# Substitutions in a nanobody directed at a RelE family toxin

The surface this nanobody covers is mainly helical, with an adjoining stretch of strand, and mixes hydrophobic side chains with charged and polar ones. It belongs to a type II toxin-antitoxin system RelE family toxin from Dyadobacter.

Target sequence: MYKIIIGRSALKELEEVPKVSRLKIISKIDELAIEPRPSGVKKLQSSSNSYRVRVGNYRVIYQIEDLKLIVNIIKVADRKEVYRKR

Starting nanobody: QVQLQESGGGLVQAGGSLRLSCTASGRTLSTYTVGWFRQAPGKEREFVATVFHATGYTDYADSVKGRFTISRDNAKNTVYLQMNSLKPEDTAVYYCAANRSGDGTRVGEYDYWGQGTQVTVSS

Predicted structure:
Amino acid sequence: MYKIIIGRSALKELEEVPKVSRLKIISKIDELAIEPRPSGVKKLQSSSNSYRVRVGNYRVIYQIEDLKLIVNIIKVADRKEVYRKR
Amino acid sequence: QVQLQESGGGLVQAGGSLRLSCTASGRTLSTYTVGWFRQAPGKEREFVATVFHATGYTDYADSVKGRFTISRDNAKNTVYLQMNSLKPEDTAVYYCAANRSGDGTRVGEYDYWGQGTQVTVSS
């Protein structure tokens, strides 16, 4: 089982998400502790260990450190806002 | 596969406090999201609080926010609900429940349930 670490920036972003969606995102993040590469995950070309999952209208970007059994949650964003990065 | 047992219920005066315990056997609770629900006579079972298993994120019903605290002790395989500033409207049977997925606030998302413990708050 992987340990989940939520980055400070991602935590702030998550708190800005409406409660219903926020809880669904939290639930998806919990699932990553058991299976960090779920069906439908996208591996990001920008690094060797970065991944993205969708939860409703949101995307969660994270890194997997397999040797340490760590999942680092990097970003939580609306699908459209990922391109405009604030 | 996981069996849950609540304890700690009882009669208390308004303004008082109780701590409920939910202890698991068969499996460790460390991999389960645990929620507390309550049901007053003639009403549907309603969400009270949840703690997510990996993140440790907690959520509360608006009616109990600031008064109740959910916590987890994996060494004792137990989840607690600390209930402070109790009101007569908190009177209900309290159930703990466990699941591995879902948003943690709906009854249908929980696979395993305890038998419940009665909390009665007198005015």

All structures and effects described here come from computational prediction of the interface, not from measurement. Residues are numbered sequentially along each chain, without an antibody numbering scheme. Every substitution is in the binder, and each mutant is compared with its parent, the best design up to that point.

## Phenylalanine 52 to asparagine and tyrosine 57 to phenylalanine

According to the prediction, these CDR2 substitutions together make the binder far worse at holding the target. In the parent, Phe52 lies against target Leu23, Ile26, Ser27 and Asp30, while Tyr57 touches Leu23 and Ile26 and hydrogen-bonds to Arg22. The mutant cannot be placed reliably. It gives up both an aromatic ring and a hydroxyl group, and either loss could be responsible.

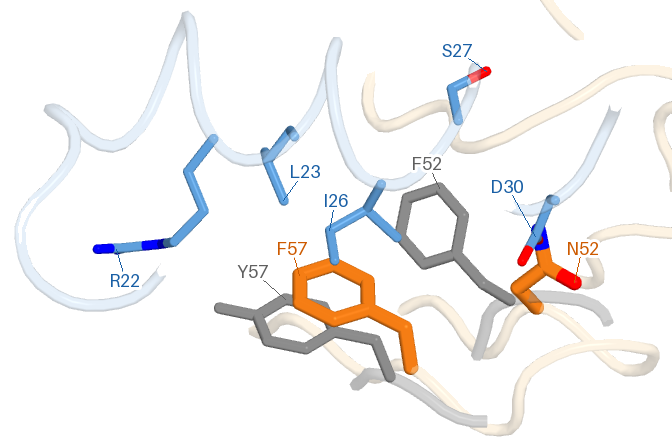
Phenylalanine 52 to asparagine and tyrosine 57 to phenylalanine, overlaid on the parent's pose near Arg22, Leu23 and Ile26, with old side chains gray, new ones orange and target residues blue. The close-ups each come from a single predicted structure, whose polar contacts are dashed; the description keeps to bonds found in a majority of the models.

## Glycine 102 to leucine

The binder bearing leucine in place of CDR3 Gly102 is predicted to engage the target less tightly than the parent does. The backbone hydrogen bond to target Ser27 survives, but the side chain finds no partner. Leucine may restrict a loop that benefits from glycine's flexibility.

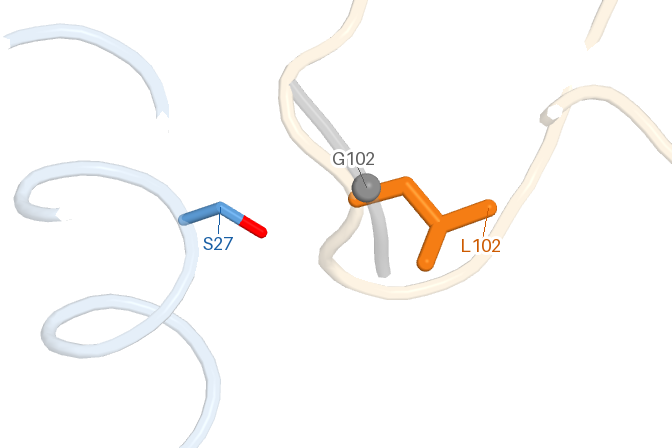
Glycine 102 to leucine, beside target Ser27.

## Threonine 31 to serine and serine 101 to aspartate

This double mutant's computed grip is looser than before. Thr31 in CDR1 originally rests against target Met1, and Ser101 in CDR3 grazes Ser27 and Glu31. No dependable arrangement emerges for the mutant. Losing a methyl group, or bringing a negative charge near target Glu31, might account for the decline.

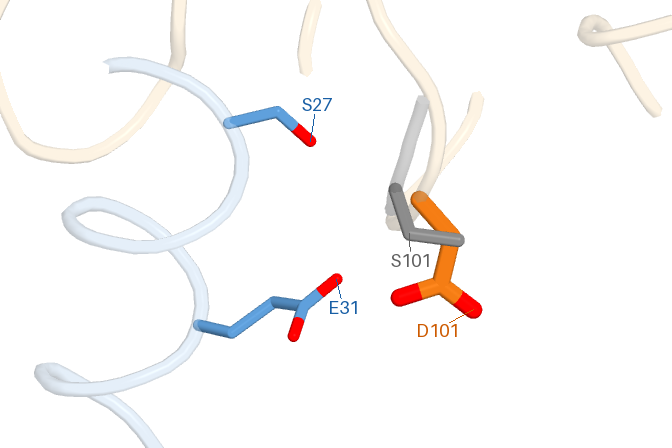
Serine 101 to aspartate, near target Ser27 and Glu31.

## Phenylalanine 52 to tyrosine

With tyrosine at position 52, predicted engagement likely fades. The mutant's position on the target is uncertain, although it differs only by a hydroxyl group. The site formed by target Leu23, Ile26, Ser27 and Asp30 may lack the room or the partner that a polar ring tip needs.

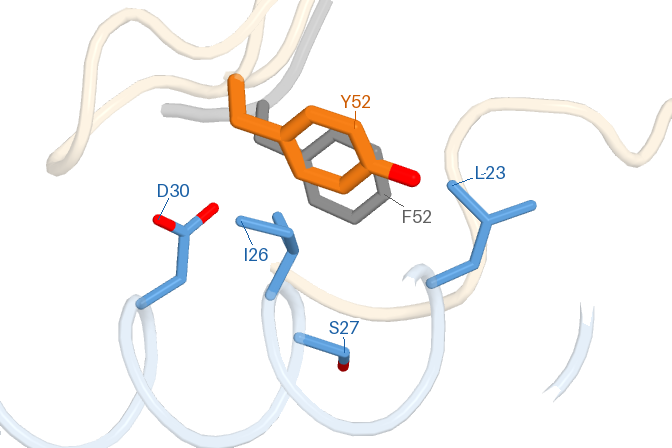
Phenylalanine 52 to tyrosine, with target Leu23, Ile26, Ser27 and Asp30.

## Histidine 53 to tryptophan

With tryptophan installed at CDR2 position 53, the nanobody is expected to prove a superior binder. Histidine lies against target Asp30 and forms a backbone hydrogen bond to it. Tryptophan keeps that bond and reaches target Met1, so its larger ring plausibly buries more nonpolar surface. This mutant becomes the parent.

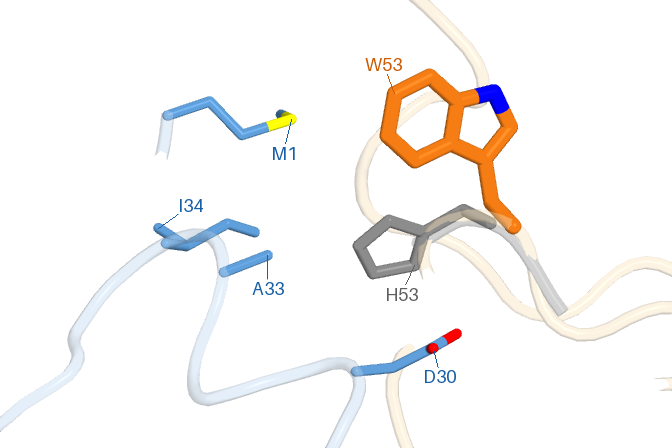
Histidine 53 to tryptophan, among target Met1, Asp30, Ala33 and Ile34.

## Serine 30 to threonine and serine 101 to phenylalanine

The prediction has this pair making the binder much worse at holding the target. Ser30 in CDR1 has no consistent partner, Ser101 sits at the edge of the interface, and the mutant has no trustworthy placement. A bulky ring might crowd that edge, but the two substitutions cannot be separated.

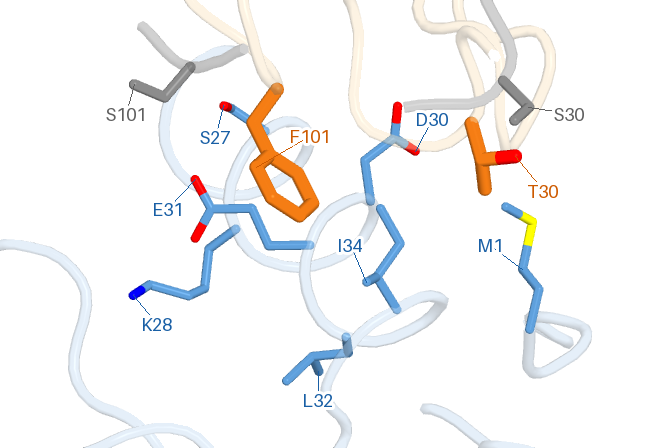
Serine 30 to threonine and serine 101 to phenylalanine, overlaid on the parent's pose near target Met1, Ser27 and Glu31.

## Arginine 106 to phenylalanine

Bearing phenylalanine at CDR3 position 106, the binder is modelled as engaging less tightly than the parent. Neither side chain stays in touch with the target. Elsewhere, binder Thr55 gains contact with Ile6, Tyr57 hydrogen-bonds to Glu15, and the Tyr60 backbone bonds to Lys19. These gains leave the decline unexplained and show that added contacts need not improve a design.

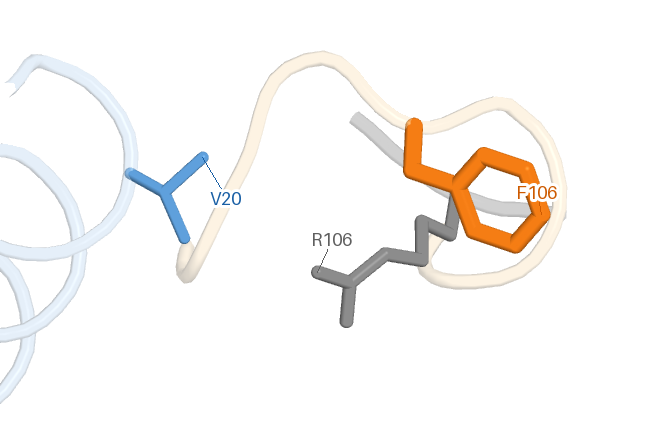
Arginine 106 to phenylalanine, near target Val20.

## Aspartate 103 to serine

The predicted grip of this CDR3 mutant is tighter than before. Both residues rest against target Leu23, and a small neutral side chain probably costs less to bury beside leucine than a carboxylate does. Binder Thr55, Tyr57 and Asp59 also gain packing against target Ile6, Arg22 and Lys19, respectively. Ser103 joins Trp53 in the parent.

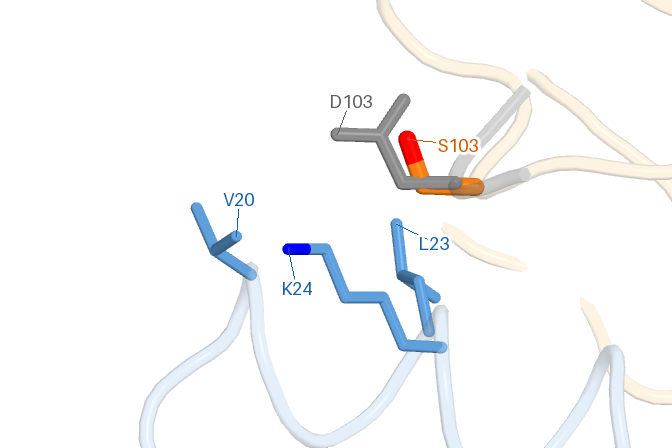
Aspartate 103 to serine, beside target Val20, Leu23 and Lys24.

## Glutamate 109 to aspartate

When CDR3 Glu109 is shortened to aspartate, computed engagement likely fades sharply. Glu109 has no lasting contact with the target, yet the mutant's binding geometry is unresolved. The contacts offer no explanation.

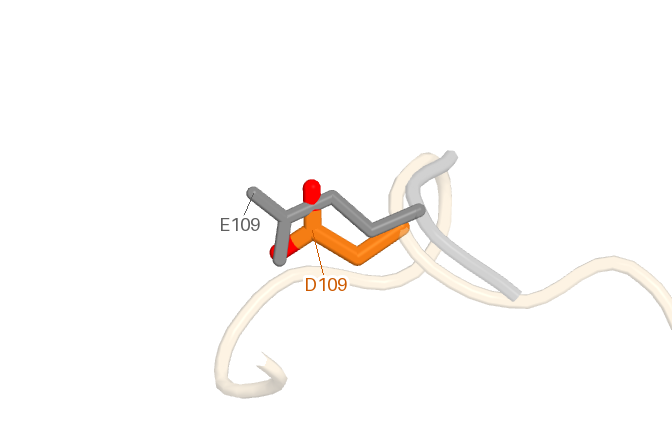
Glutamate 109 to aspartate, overlaid on the parent's pose, with no target residue close enough to draw.

## Valine 34 to leucine

With leucine installed at CDR1 position 34, the nanobody is expected to be a far inferior binder. Neither residue makes steady contact with the target. This position usually faces the nanobody's core, so a larger side chain may disturb the support for the loops.

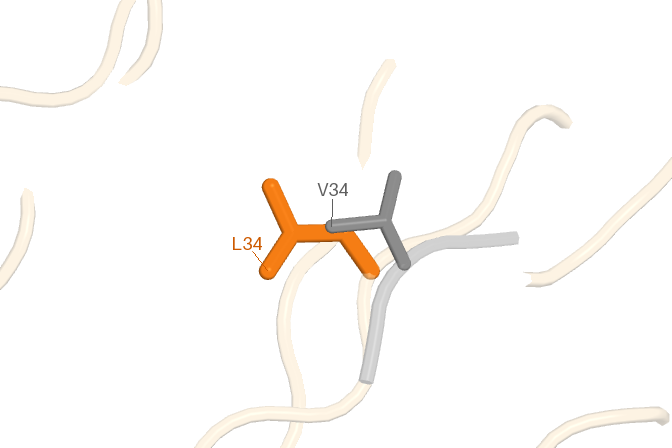
Valine 34 to leucine, with no target residue close enough to draw.

## Tyrosine 57 to tryptophan and glycine 102 to asparagine

By the prediction, these substitutions leave the binder far less able to hold the target. The parent's Tyr57 fits against target Leu11, Arg22, Leu23 and Ile26 and hydrogen-bonds to Arg22, while the Gly102 backbone bonds to Ser27. The mutant cannot be positioned with confidence. Both residues grow, and either could spoil the fit.

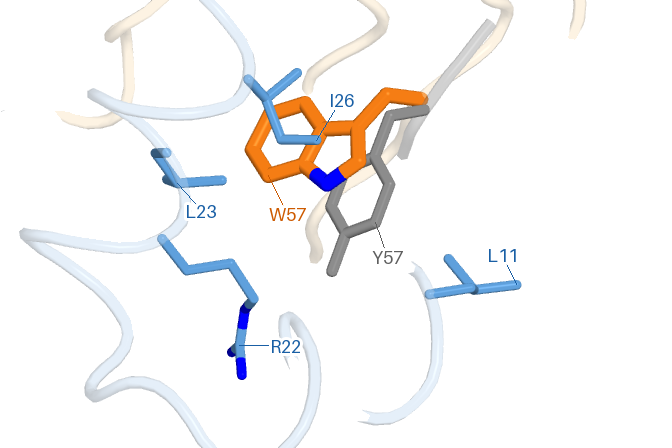
Tyrosine 57 to tryptophan, overlaid on the parent's pose among target Leu11, Arg22, Leu23 and Ile26.

## Glycine 56 to methionine and glutamate 109 to aspartate

The binder bearing both substitutions is predicted to engage more tightly than the parent does. Neither position 56, in CDR2, nor position 109 holds a steady target contact before or after, so any effect is presumably indirect. Asp109 alone is strongly unfavorable in this same parent, but Met56 is not tested alone, so the gain can be assigned only to the pair. Both are carried forward.

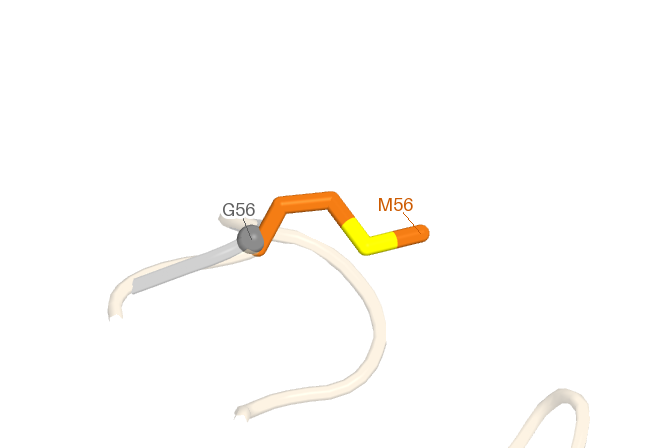
Glycine 56 to methionine, with no target residue close enough to draw.

## Threonine 55 to tyrosine

This CDR2 mutant's modelled grip is much looser than before. Thr55 nestles against target Ile4, Ile6 and Ile29 and hydrogen-bonds to Asp30 through both backbone and side chain. Threonine suits such a mixed site, offering a methyl and a hydroxyl in little space. Tyrosine yields no reliable placement and is probably too large.

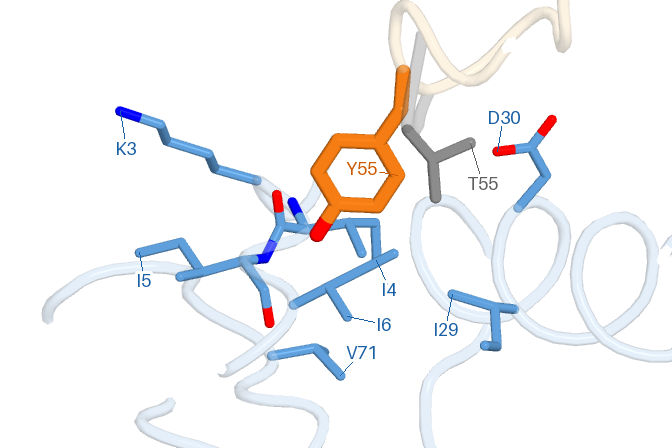
Threonine 55 to tyrosine, overlaid on the parent's pose among target Ile4, Ile6, Ile29 and Asp30.

## Alanine 54 to aspartate

With aspartate at CDR2 position 54, predicted engagement likely falls steeply. Ala54 sits against target Asp30 and makes a backbone hydrogen bond to it. The mutant's placement is doubtful, as might be expected from pressing two negative charges together.

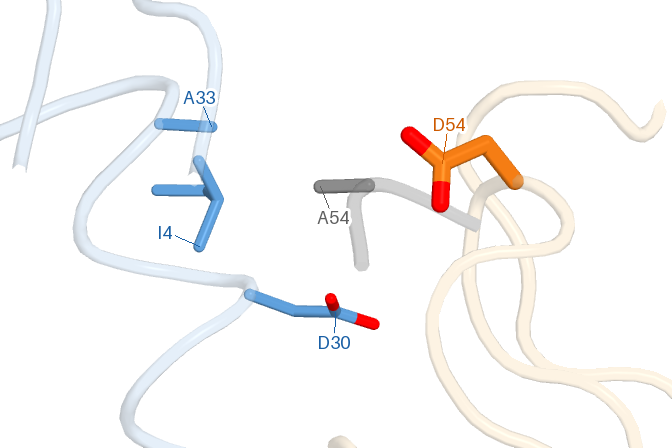
Alanine 54 to aspartate, overlaid on the parent's pose near target Ile4, Asp30 and Ala33.

## Phenylalanine 52 to serine

Installing serine at position 52 is expected to give a greatly inferior binder. It trades the ring's packing against target Leu23, Ile26, Ser27 and Asp30 for a hydrogen bond to Asp30. Binder Thr55 loses contact with Ile29, Tyr57 loses its bond to Glu15, and the backbone bond to Ser27 passes from Gly102 to Ser103. The new polar contacts apparently cannot replace a well-fitted ring.

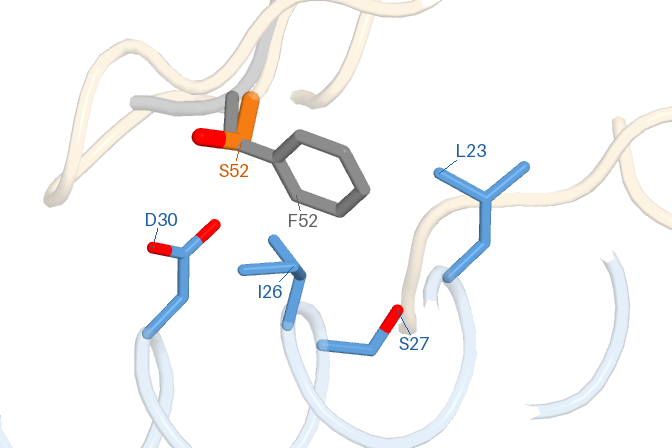
Phenylalanine 52 to serine, with target Leu23, Ile26, Ser27 and Asp30.

## Phenylalanine 52 to lysine

According to the prediction, lysine at position 52 makes the binder far worse at holding the target. Although it could in principle pair with target Asp30, no convincing arrangement appears. As with tyrosine and serine, the result suggests that the surface around target Leu23 and Ile26 prefers a wholly nonpolar side chain.

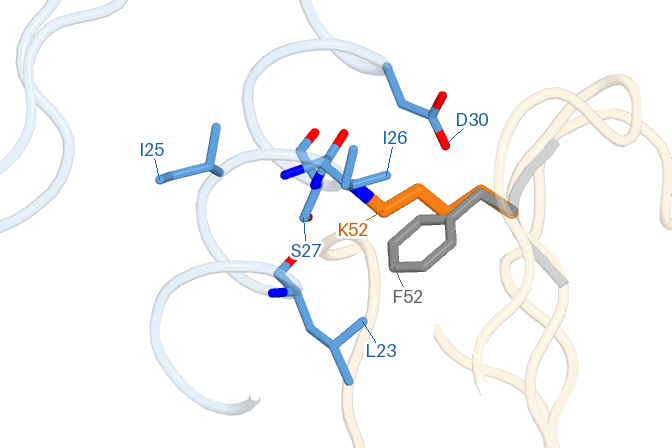
Phenylalanine 52 to lysine, overlaid on the parent's pose near target Leu23, Ile26 and Asp30.

## Tyrosine 57 to lysine

The binder bearing Lys57 is computed to engage far less tightly than the parent does. Tyr57 lays its ring against target Leu11 and Ile26 and hydrogen-bonds to Glu15 and Arg22. The mutant cannot be located reliably on the target. Lysine lacks the flat ring, and its charge may be repelled by Arg22.

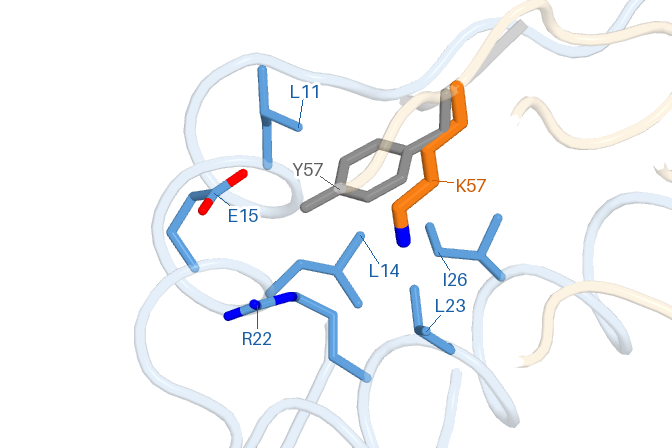
Tyrosine 57 to lysine, overlaid on the parent's pose among target Leu11, Glu15, Arg22 and Ile26.

## What the target wants from a binder

The best design carries histidine 53 to tryptophan, glycine 56 to methionine, aspartate 103 to serine and glutamate 109 to aspartate. It is predicted to bind far better than the starting nanobody, although its modelled interface is only moderately certain.

Final nanobody: QVQLQESGGGLVQAGGSLRLSCTASGRTLSTYTVGWFRQAPGKEREFVATVFWATMYTDYADSVKGRFTISRDNAKNTVYLQMNSLKPEDTAVYYCAANRSGSGTRVGDYDYWGQGTQVTVSS

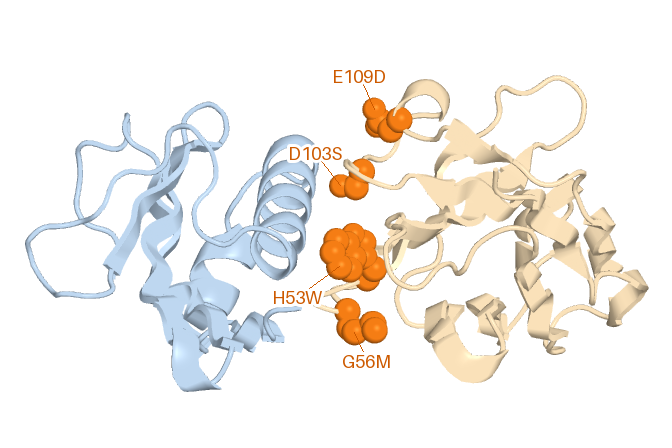
The final complex, with the target pale blue, the binder pale orange and side chains that differ from the start as orange spheres.

CDR2 carries most of the interface. The predictions favor phenylalanine at 52 over target Leu23 and Ile26, and tryptophan at 53, which in the final model lies against Asp30, Ala33 and Ile34. They favor compact Ala54 and Thr55, whose backbones join that of Trp53 in bonding to target Asp30. At 57, tyrosine supplies both a ring and hydrogen bonds. Binder Asp59, never varied, forms a salt bridge with target Arg22.

In CDR3, the predictions favor glycine at 102, bonded to target Ser27, and neutral serine at 103, which in the final model bonds to the backbone of Leu23. They disfavor polar or charged side chains at 52, a negative charge at 54, bulk at 55 or 102, and lysine at 57. Binder positions without steady target contacts also call for care: the predictions prefer Val34 and Arg106 to the replacements tried, and favor Asp109 only in company with Met56.